# A nanobody against a Rhizophagus Cx9C domain protein

The target was the IMS import disulfide relay-system CHCH-CHCH-like Cx9C domain-containing protein from Rhizophagus, possibly a single domain of it.

Target sequence: MESTLEFVIKHCSTQLELYQRCIENNPKERYNCQKEKNELSKCSEDNNPLLKQIKEQCNEIIQAFEKCLNENETNPEKYCISLLRDLYDCTENVAAKINKKGK

Starting nanobody, numbered sequentially rather than by an antibody scheme: QVQLVESGGGLVQAGGSLRLSCAASGRTSNLLAFGWFRQAPGKEREFVAVVMWRSGSTDYAHSVKGRFTISRDNAKNTVYLQMNSLKPEDTAVYYCAVTDGGVSLYGLGYWGQGTQVTVSS

Folding the sequences together gives this model.
Amino acid sequence: MESTLEFVIKHCSTQLELYQRCIENNPKERYNCQKEKNELSKCSEDNNPLLKQIKEQCNEIIQAFEKCLNENETNPEKYCISLLRDLYDCTENVAAKINKKGK
Amino acid sequence: QVQLVESGGGLVQAGGSLRLSCAASGRTSNLLAFGWFRQAPGKEREFVAVVMWRSGSTDYAHSVKGRFTISRDNAKNTVYLQMNSLKPEDTAVYYCAVTDGGVSLYGLGYWGQGTQVTVSS
Repeated sequence: MESTLEFVIKHCSTQLELYQRCIENNPKERYNCQKEKNELSKCSEDNNPLLKQIKEQCNEIIQAFEKCLNENETNPEKYCISLLRDLYDCTENVAAKINKKGK
Repeated sequence: QVQLVESGGGLVQAGGSLRLSCAASGRTSNLLAFGWFRQAPGKEREFVAVVMWRSGSTDYAHSVKGRFTISRDNAKNTVYLQMNSLKPEDTAVYYCAVTDGGVSLYGLGYWGQGTQVTVSS
């Protein structure tokens, strides 16, 4: 099975490049890159059922982690680490369901 | 993009030690965290350890706490996993992963191909 990253690189490379370039140019003002993020999200989710399910089923954790990163850009502390663990647990659980019985 | 190269796996007797390395190259200016994960035969992939790239804060799975240590070498863009007091249940393919600032879509980040660790009794 193609990894999530391999899929995005193959099918959404333009959107990925634009988003990453925007983030590199706006390291403290990532909200300036919301348009690029939305375009990457749309490409990825429209073309990858796993990514769509991850967004749908893990949205609260995704939002919490993003908020934590925005609030702690200079000092991502122990708090954001636990949210990263929660995010990984959620995304791996979704992936496991799709591989066995999930939709 | 980011490329990850893992190394250091192998066969080791129970009670022994191994040190895994993961070197990152490419677009490394926006990295947030490095992690190690593992997948044993017939099991789901599980979290092992993570280090936050800027602060150096770490966290560990309960099953490895006290035995494994994650560390970072800023000069080499490399993260290490020192694995001590290895047990047969640590046998798995170990994956390095890195998370960048775009987590909402790609919280899994960039992944290496994995390195096999086999612990014999």

All structures and binding outcomes here were computed, and none was measured in an experiment.

## 1. Binder positions 27 and 54

The first variant put tyrosine in place of Arg27 (CDR1) and histidine in place of Arg54 (CDR2). Arg27 had formed salt bridges with target Glu17 and Glu24 and hydrogen-bonded to Gln20; Arg54 had grazed target Glu73 and Thr74. The pair was predicted to be harmful. No reliable pose emerged, so lost charge pairing was only a possible cause.

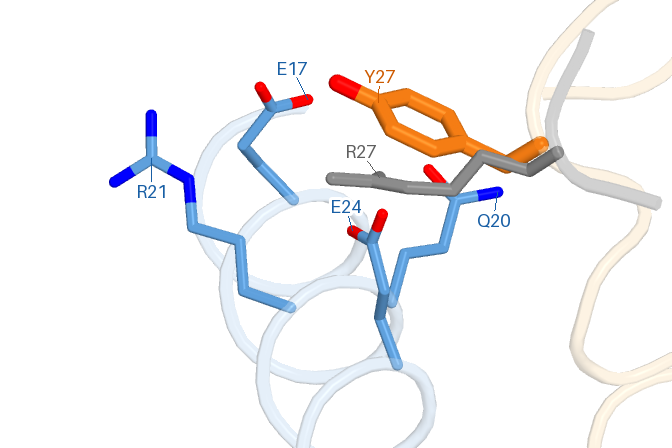
Tyrosine in place of binder Arg27, with target Glu17, Gln20, Arg21 and Glu24 (old side chain gray, new orange, target blue). Throughout, dashed lines are the polar contacts of just the one model drawn; only those that persist from model to model count as bonds in the text.

## 2. Binder position 58

Serine went in place of Thr58, a CDR2 residue that only brushed target Ile81. The edit was predicted to be harmless but was not kept. Serine made the same faint contact, suggesting that threonine's methyl group contributed little.

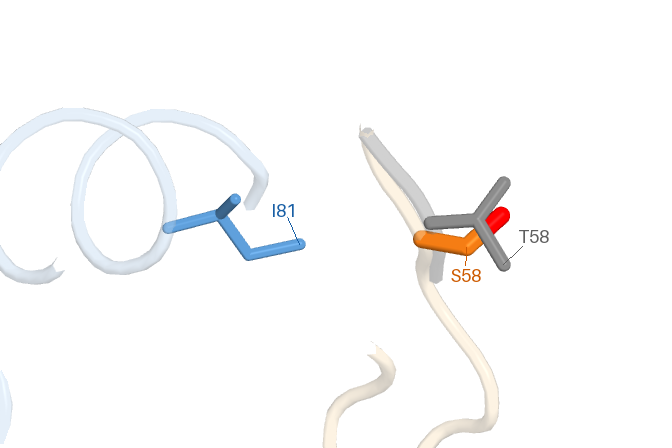
Serine in place of binder Thr58, with target Ile81.

## 3. Binder position 101

This variant had tryptophan in place of Gly101 in CDR3, whose backbone had hydrogen-bonded to target Arg30. It was expected to be a stronger binder and became the running best. The indole lay against target Arg30 and Leu69, probably covering surface that glycine left bare. Binder Tyr106 and Leu108 also gained packing.

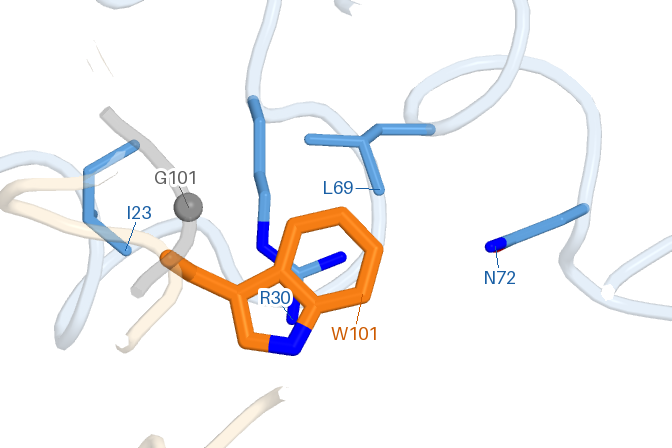
Tryptophan in place of binder Gly101, with target Ile23, Arg30, Leu69 and Asn72.

## 4. Binder positions 30 and 101

Serine in place of Asn30 (CDR1) came with glycine in place of Trp101. Asn30 had skimmed target Ile23 and Glu24, while Trp101 had covered Arg30 and Leu69. A weaker binder was expected. Both new residues merely grazed target Arg30. Given the previous variant, losing the indole was the likelier cause.

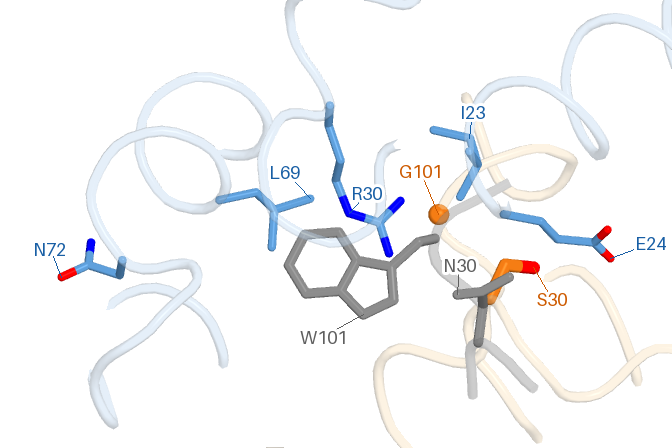
Glycine in place of binder Trp101 and serine in place of Asn30, with target Ile23, Glu24, Arg30 and Leu69.

## 5. Binder positions 29 and 105

The edits were aspartate in place of Ser29 (CDR1), which had lightly touched target Glu24, and glycine in place of Leu105 (CDR3), which had rested on target Lys37 and Leu40. Together they were predicted to be harmful. Neither new residue held a contact. Lost hydrophobic packing, repulsion from Glu24, or both could have been responsible.

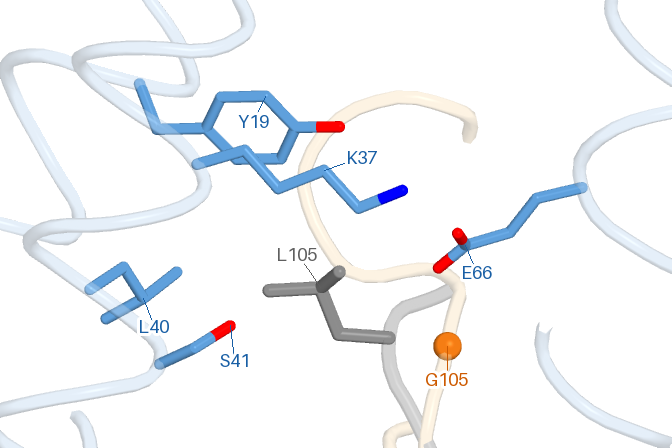
Glycine in place of binder Leu105, with target Tyr19, Lys37, Leu40 and Ser41.

## 6. Binder positions 106 and 108

CDR3 received lysine in place of Tyr106 and asparagine in place of Leu108. Tyr106 had hydrogen-bonded to target Ser41 and Glu45 and nestled against Leu51, Ile54 and Ile62; Leu108 had covered target Thr4 and Leu5. This was expected to be a far weaker binder. With no dependable pose, the reason was uncertain, but polar side chains plausibly suited these largely hydrophobic surfaces poorly.

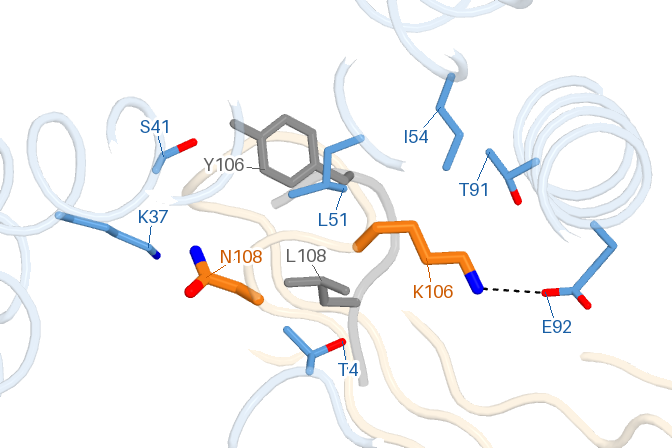
Lysine in place of binder Tyr106 and asparagine in place of Leu108, with target Thr4, Ser41, Leu51 and Ile54.

## 7. Binder position 29

Tyrosine was tried in place of Ser29, which had marginal contact with target Glu24. The predicted effect was neutral, and serine stayed. The ring only grazed Glu24 too, apparently finding nothing to bury itself against.

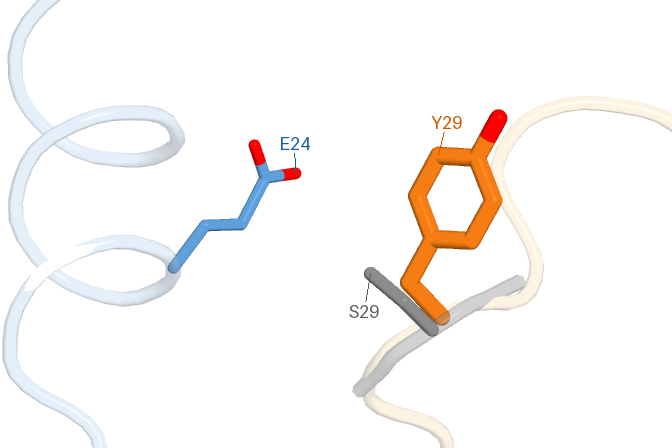
Tyrosine in place of binder Ser29, with target Glu24.

## 8. Binder positions 54 and 59

CDR2 took histidine in place of Arg54 and phenylalanine in place of Asp59. Arg54 had paired with target Glu73, close to the like-charged Arg30; Asp59 had touched target Ile81 and formed a salt bridge with Arg85. The combination was predicted to be harmful. His54 had no lasting contact, and Phe59 packed on Ile81 and Arg85 without charge pairing. Either lost salt bridge might have mattered.

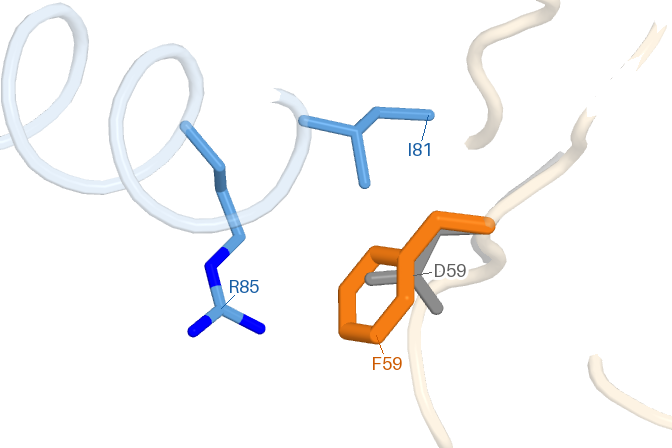
Phenylalanine in place of binder Asp59, with target Ile81 and Arg85.

## 9. Binder position 109

Next came tryptophan in place of Gly109, a CDR3 residue that scarcely reached target Leu5. The edit was predicted to be helpful and joined the running best. Trp109 settled on target Leu84, and binder Ser29 and Asn30 gained hydrogen bonds. The new hydrophobic contact probably helped offset packing lost by binder Asp59, Leu105 and Tyr106.

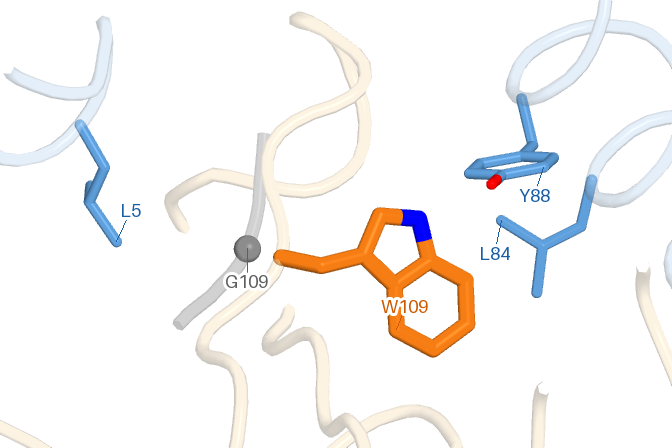
Tryptophan in place of binder Gly109, with target Leu5, Leu84 and Tyr88.

## 10. Binder position 110

With aspartate in place of Tyr110, a CDR3 residue lying on target Leu5, the variant was expected to be a weaker binder. Aspartate still touched Leu5, so the contacts offered little explanation. A carboxylate may simply have been a poorer partner for leucine than an aromatic ring.

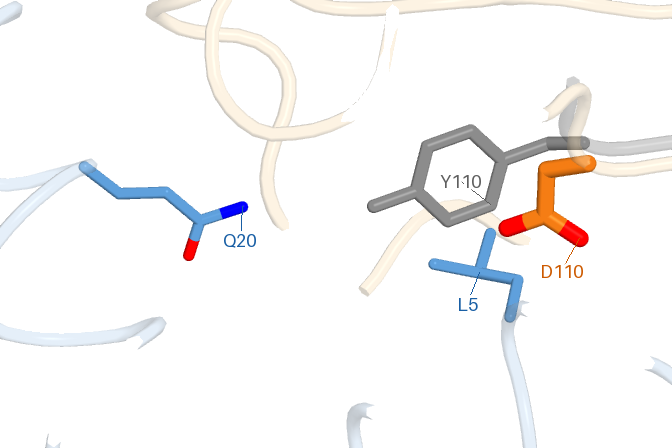
Aspartate in place of binder Tyr110, with target Leu5 and Gln20.

## 11. Binder position 107

Lysine went in place of Gly107 in CDR3, which had brushed target Leu87 and Thr91. The edit was predicted to be harmful. Lysine found no stable partner, and binder Arg45 lost its bonds to target Tyr88 and Glu92, although binder Tyr106 gained packing. The long, charged side chain may have shifted the fit.

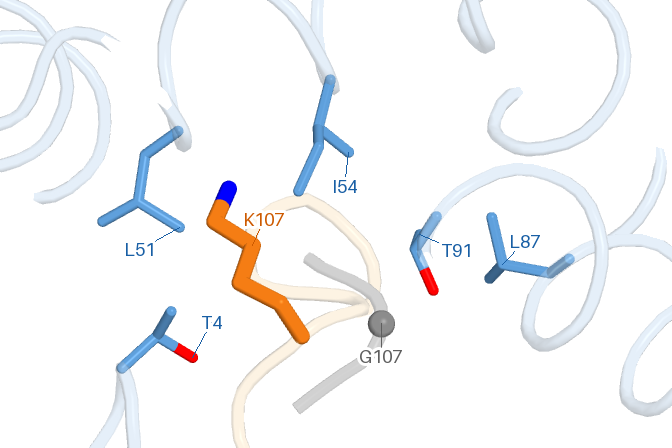
Lysine in place of binder Gly107, with target Leu51, Ile54, Leu87 and Thr91.

## 12. Binder positions 52 and 109

This variant combined phenylalanine in place of Met52 (CDR2) with tyrosine in place of Trp109. Met52 had lain against target Pro76 and Ile81, and Trp109 against Leu84. It was expected to bind more weakly. Phe52 reached target Glu77, Cys80, Ile81 and Leu84, Tyr109 lay on Tyr88, and binder Tyr106 lost its hydrogen bond to target Ser41. These contacts did not single out a cause.

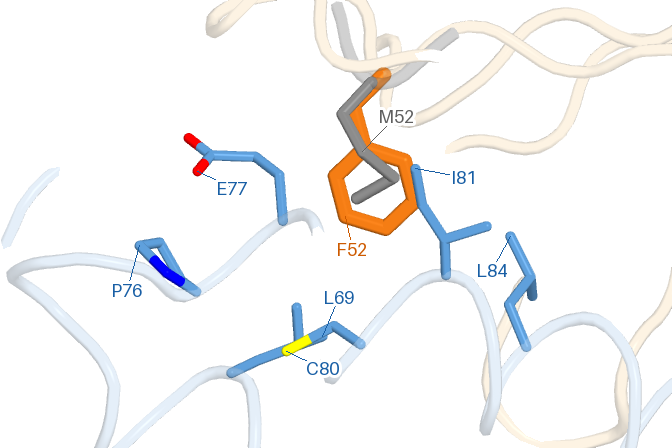
Phenylalanine in place of binder Met52, with target Pro76, Glu77, Cys80, Ile81 and Leu84.

## 13. Binder positions 30 and 106

Serine in place of Asn30 was paired with tryptophan in place of Tyr106. Asn30 had hydrogen-bonded to the backbone of target Gln20 and touched Ile23 and Glu24; Tyr106 had bonded to target Ser41 and rested on Leu51. The result was expected to be a stronger binder, and both edits were carried forward. Ser30 touched target Gln20. Trp106 spread across target Leu40, Ser41, Ser44, Glu45, Leu51 and Ile54, hydrogen-bonding to Glu45 and, through its backbone, Thr91. Fuller packing was a plausible reason, though neither edit was tested alone.

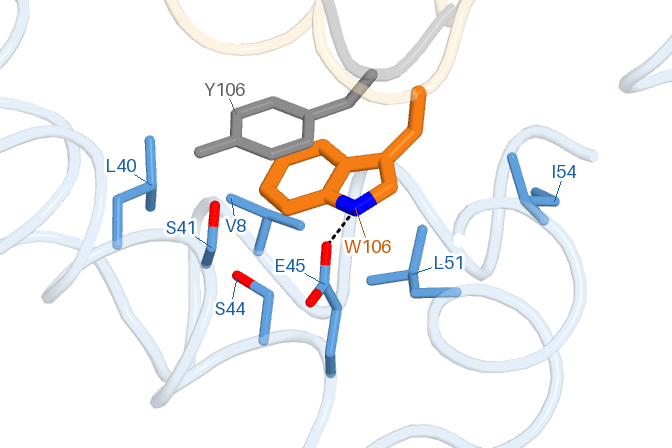
Tryptophan in place of binder Tyr106, with target Leu40, Ser41, Glu45, Leu51 and Ile54.

## 14. Binder positions 50 and 57

CDR2 gained leucine in place of Val50 and proline in place of Ser57, both previously just within reach of target Ile81. The pair was predicted to be harmless and was not retained. Leu50 packed against target Ile81 and Leu84, and Pro57 against Glu77, but the added contact brought no evident benefit.

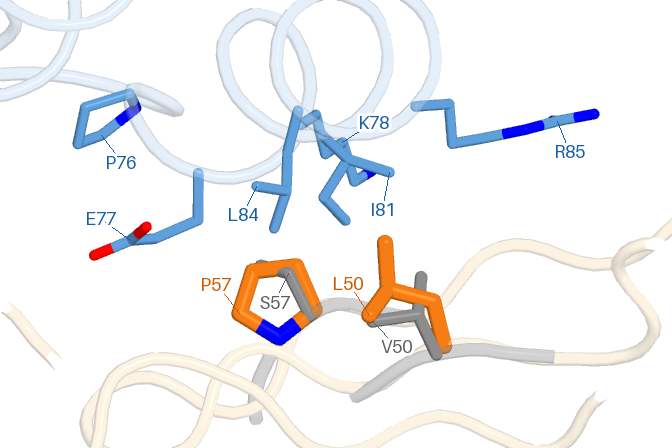
Leucine in place of binder Val50 and proline in place of Ser57, with target Glu77, Ile81 and Leu84.

## 15. Binder position 27

Lysine was put in place of Arg27, which by then leaned on target Gln20. Predicted binding hardly changed, and arginine remained. Lysine also lay on Gln20, near the like-charged target Arg21, suggesting that either long, basic side chain could serve.

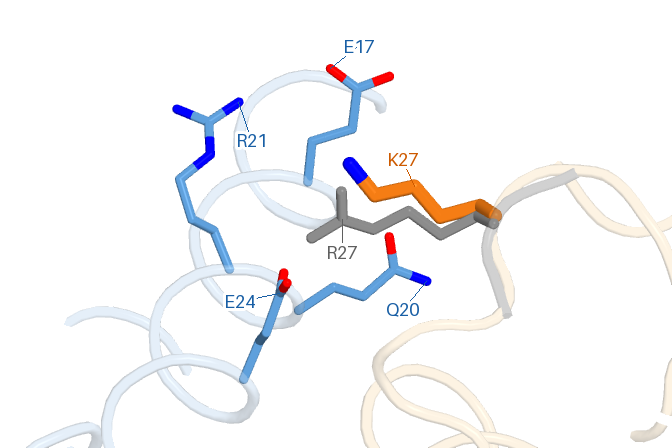
Lysine in place of binder Arg27, with target Glu17, Gln20, Arg21 and Glu24.

## 16. Binder position 109

Leucine in place of Trp109, the partner of target Leu84, was predicted to be harmless. The running best kept tryptophan. Leucine rested on target Tyr88 instead, while binder Leu105 and Trp106 gained packing. The position seemed to accept hydrophobic bulk of more than one shape.

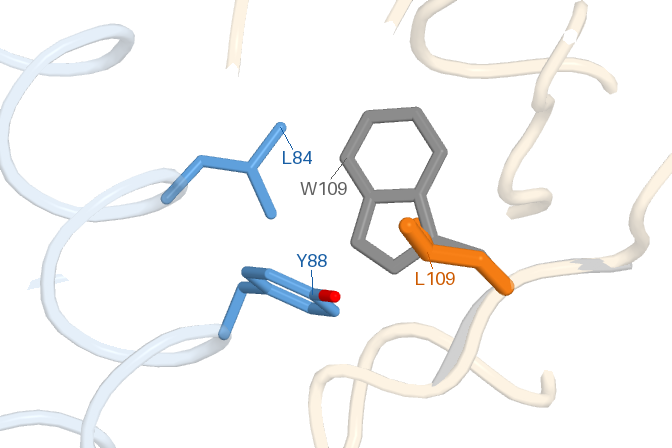
Leucine in place of binder Trp109, with target Leu84 and Tyr88.

## 17. Binder positions 104 and 105

The CDR3 edits were aspartate in place of Ser104, which had skimmed target Phe65 and Leu87, and isoleucine in place of Leu105, which had contacted target Lys37 and Glu66. They were predicted to be helpful and entered the running best. Asp104 made only light contact, while Ile105 packed on target Lys37 and Leu40. Binder Trp101 gained a backbone hydrogen bond to target Gln20, and binder Trp106 reached target Val8. The loop may have seated better, but neither edit could be credited separately.

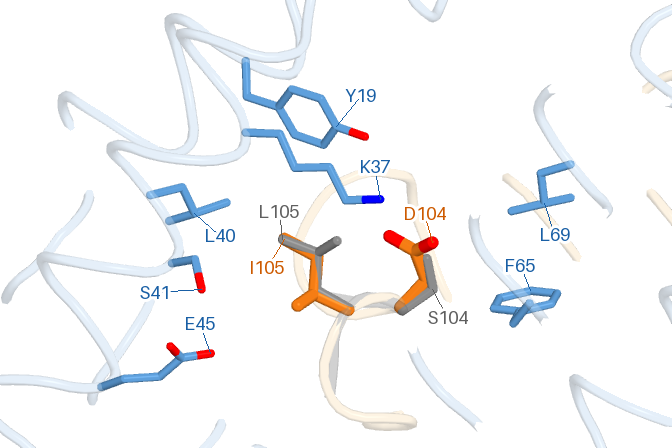
Isoleucine in place of binder Leu105 and aspartate in place of Ser104, with target Lys37, Leu40, Phe65 and Leu69.

## 18. Binder position 100

Threonine went in place of Asp100, a CDR3 residue hydrogen-bonded to target Gln20. The edit was predicted to make no real difference and was left out. Threonine only brushed Gln20, but binder Gln1 picked up a hydrogen bond to it, perhaps compensating.

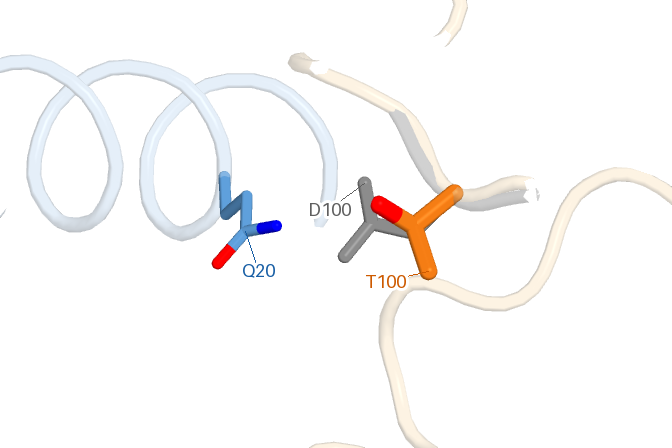
Threonine in place of binder Asp100, with target Gln20.

## 19. Binder positions 27 and 33

CDR1 received tyrosine in place of Arg27 and glycine in place of Ala33. Arg27 had packed on and hydrogen-bonded to target Gln20; Ala33 had grazed target Leu84. A much weaker binder was expected. Neither new residue kept a contact, and binder Ser29, Trp106 and Tyr110 each lost an interaction. Tyr27 had now appeared in two unfavorable pairs, making it suspect, though glycine could also have loosened the loop.

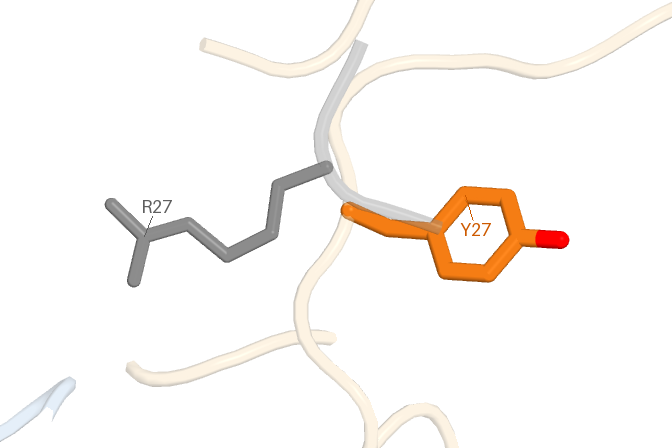
Tyrosine in place of binder Arg27, with the earlier binder overlaid on the new pose and no target residues drawn.

## The best design

Variant 17 was the best overall, carrying Ser30, Trp101, Asp104, Ile105, Trp106 and Trp109. It was expected to be a far stronger binder than the start, with a confidently modelled interface.

Final sequence: QVQLVESGGGLVQAGGSLRLSCAASGRTSSLLAFGWFRQAPGKEREFVAVVMWRSGSTDYAHSVKGRFTISRDNAKNTVYLQMNSLKPEDTAVYYCAVTDWGVDIWGLWYWGQGTQVTVSS

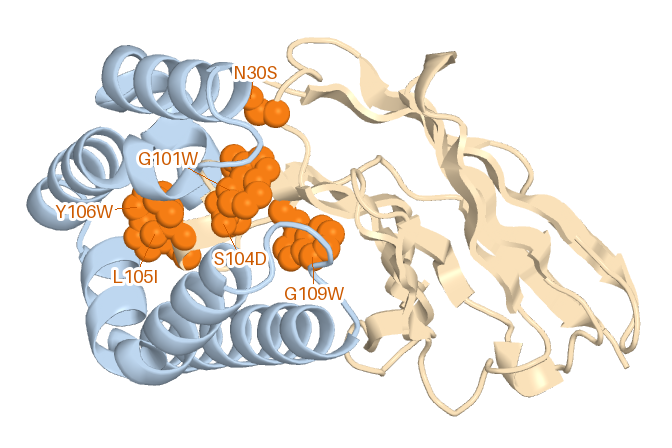
The whole final complex, with the target pale blue, the binder pale orange and side chains that differ from the start as orange spheres.

## What this target wants from a binder

The predictions favored large hydrophobic side chains in CDR3, set against the target's helices. The clearest cases, each tested alone, were binder Trp101 on target Ile23, Arg30 and Leu69, and binder Trp109 on target Leu84, where leucine did about as well by contacting Tyr88. They also favored an aromatic residue at binder position 106, against target Leu40, Leu51 and Ile54, and an aliphatic one at 105, though that evidence came from paired edits. Binder Leu108 and Tyr110 covered the area around target Leu5.

Outside CDR3, the favored design had a long, basic residue at binder position 27 beside target Gln20, and salt bridges from binder Asp59 and Arg45 to target Arg85 and Glu92. Framework Phe37 and Trp111 rested on target Tyr88, and Phe47 on Arg85, but were never varied.

The predictions argued against aspartate at binder position 110 and lysine at 107. Less conclusively, they disfavored glycine at 105, lysine at 106 with asparagine at 108, tyrosine at 27 and histidine at 54. Extra bulk at binder positions 29, 50 and 52 brought no predicted gain in the variants tried.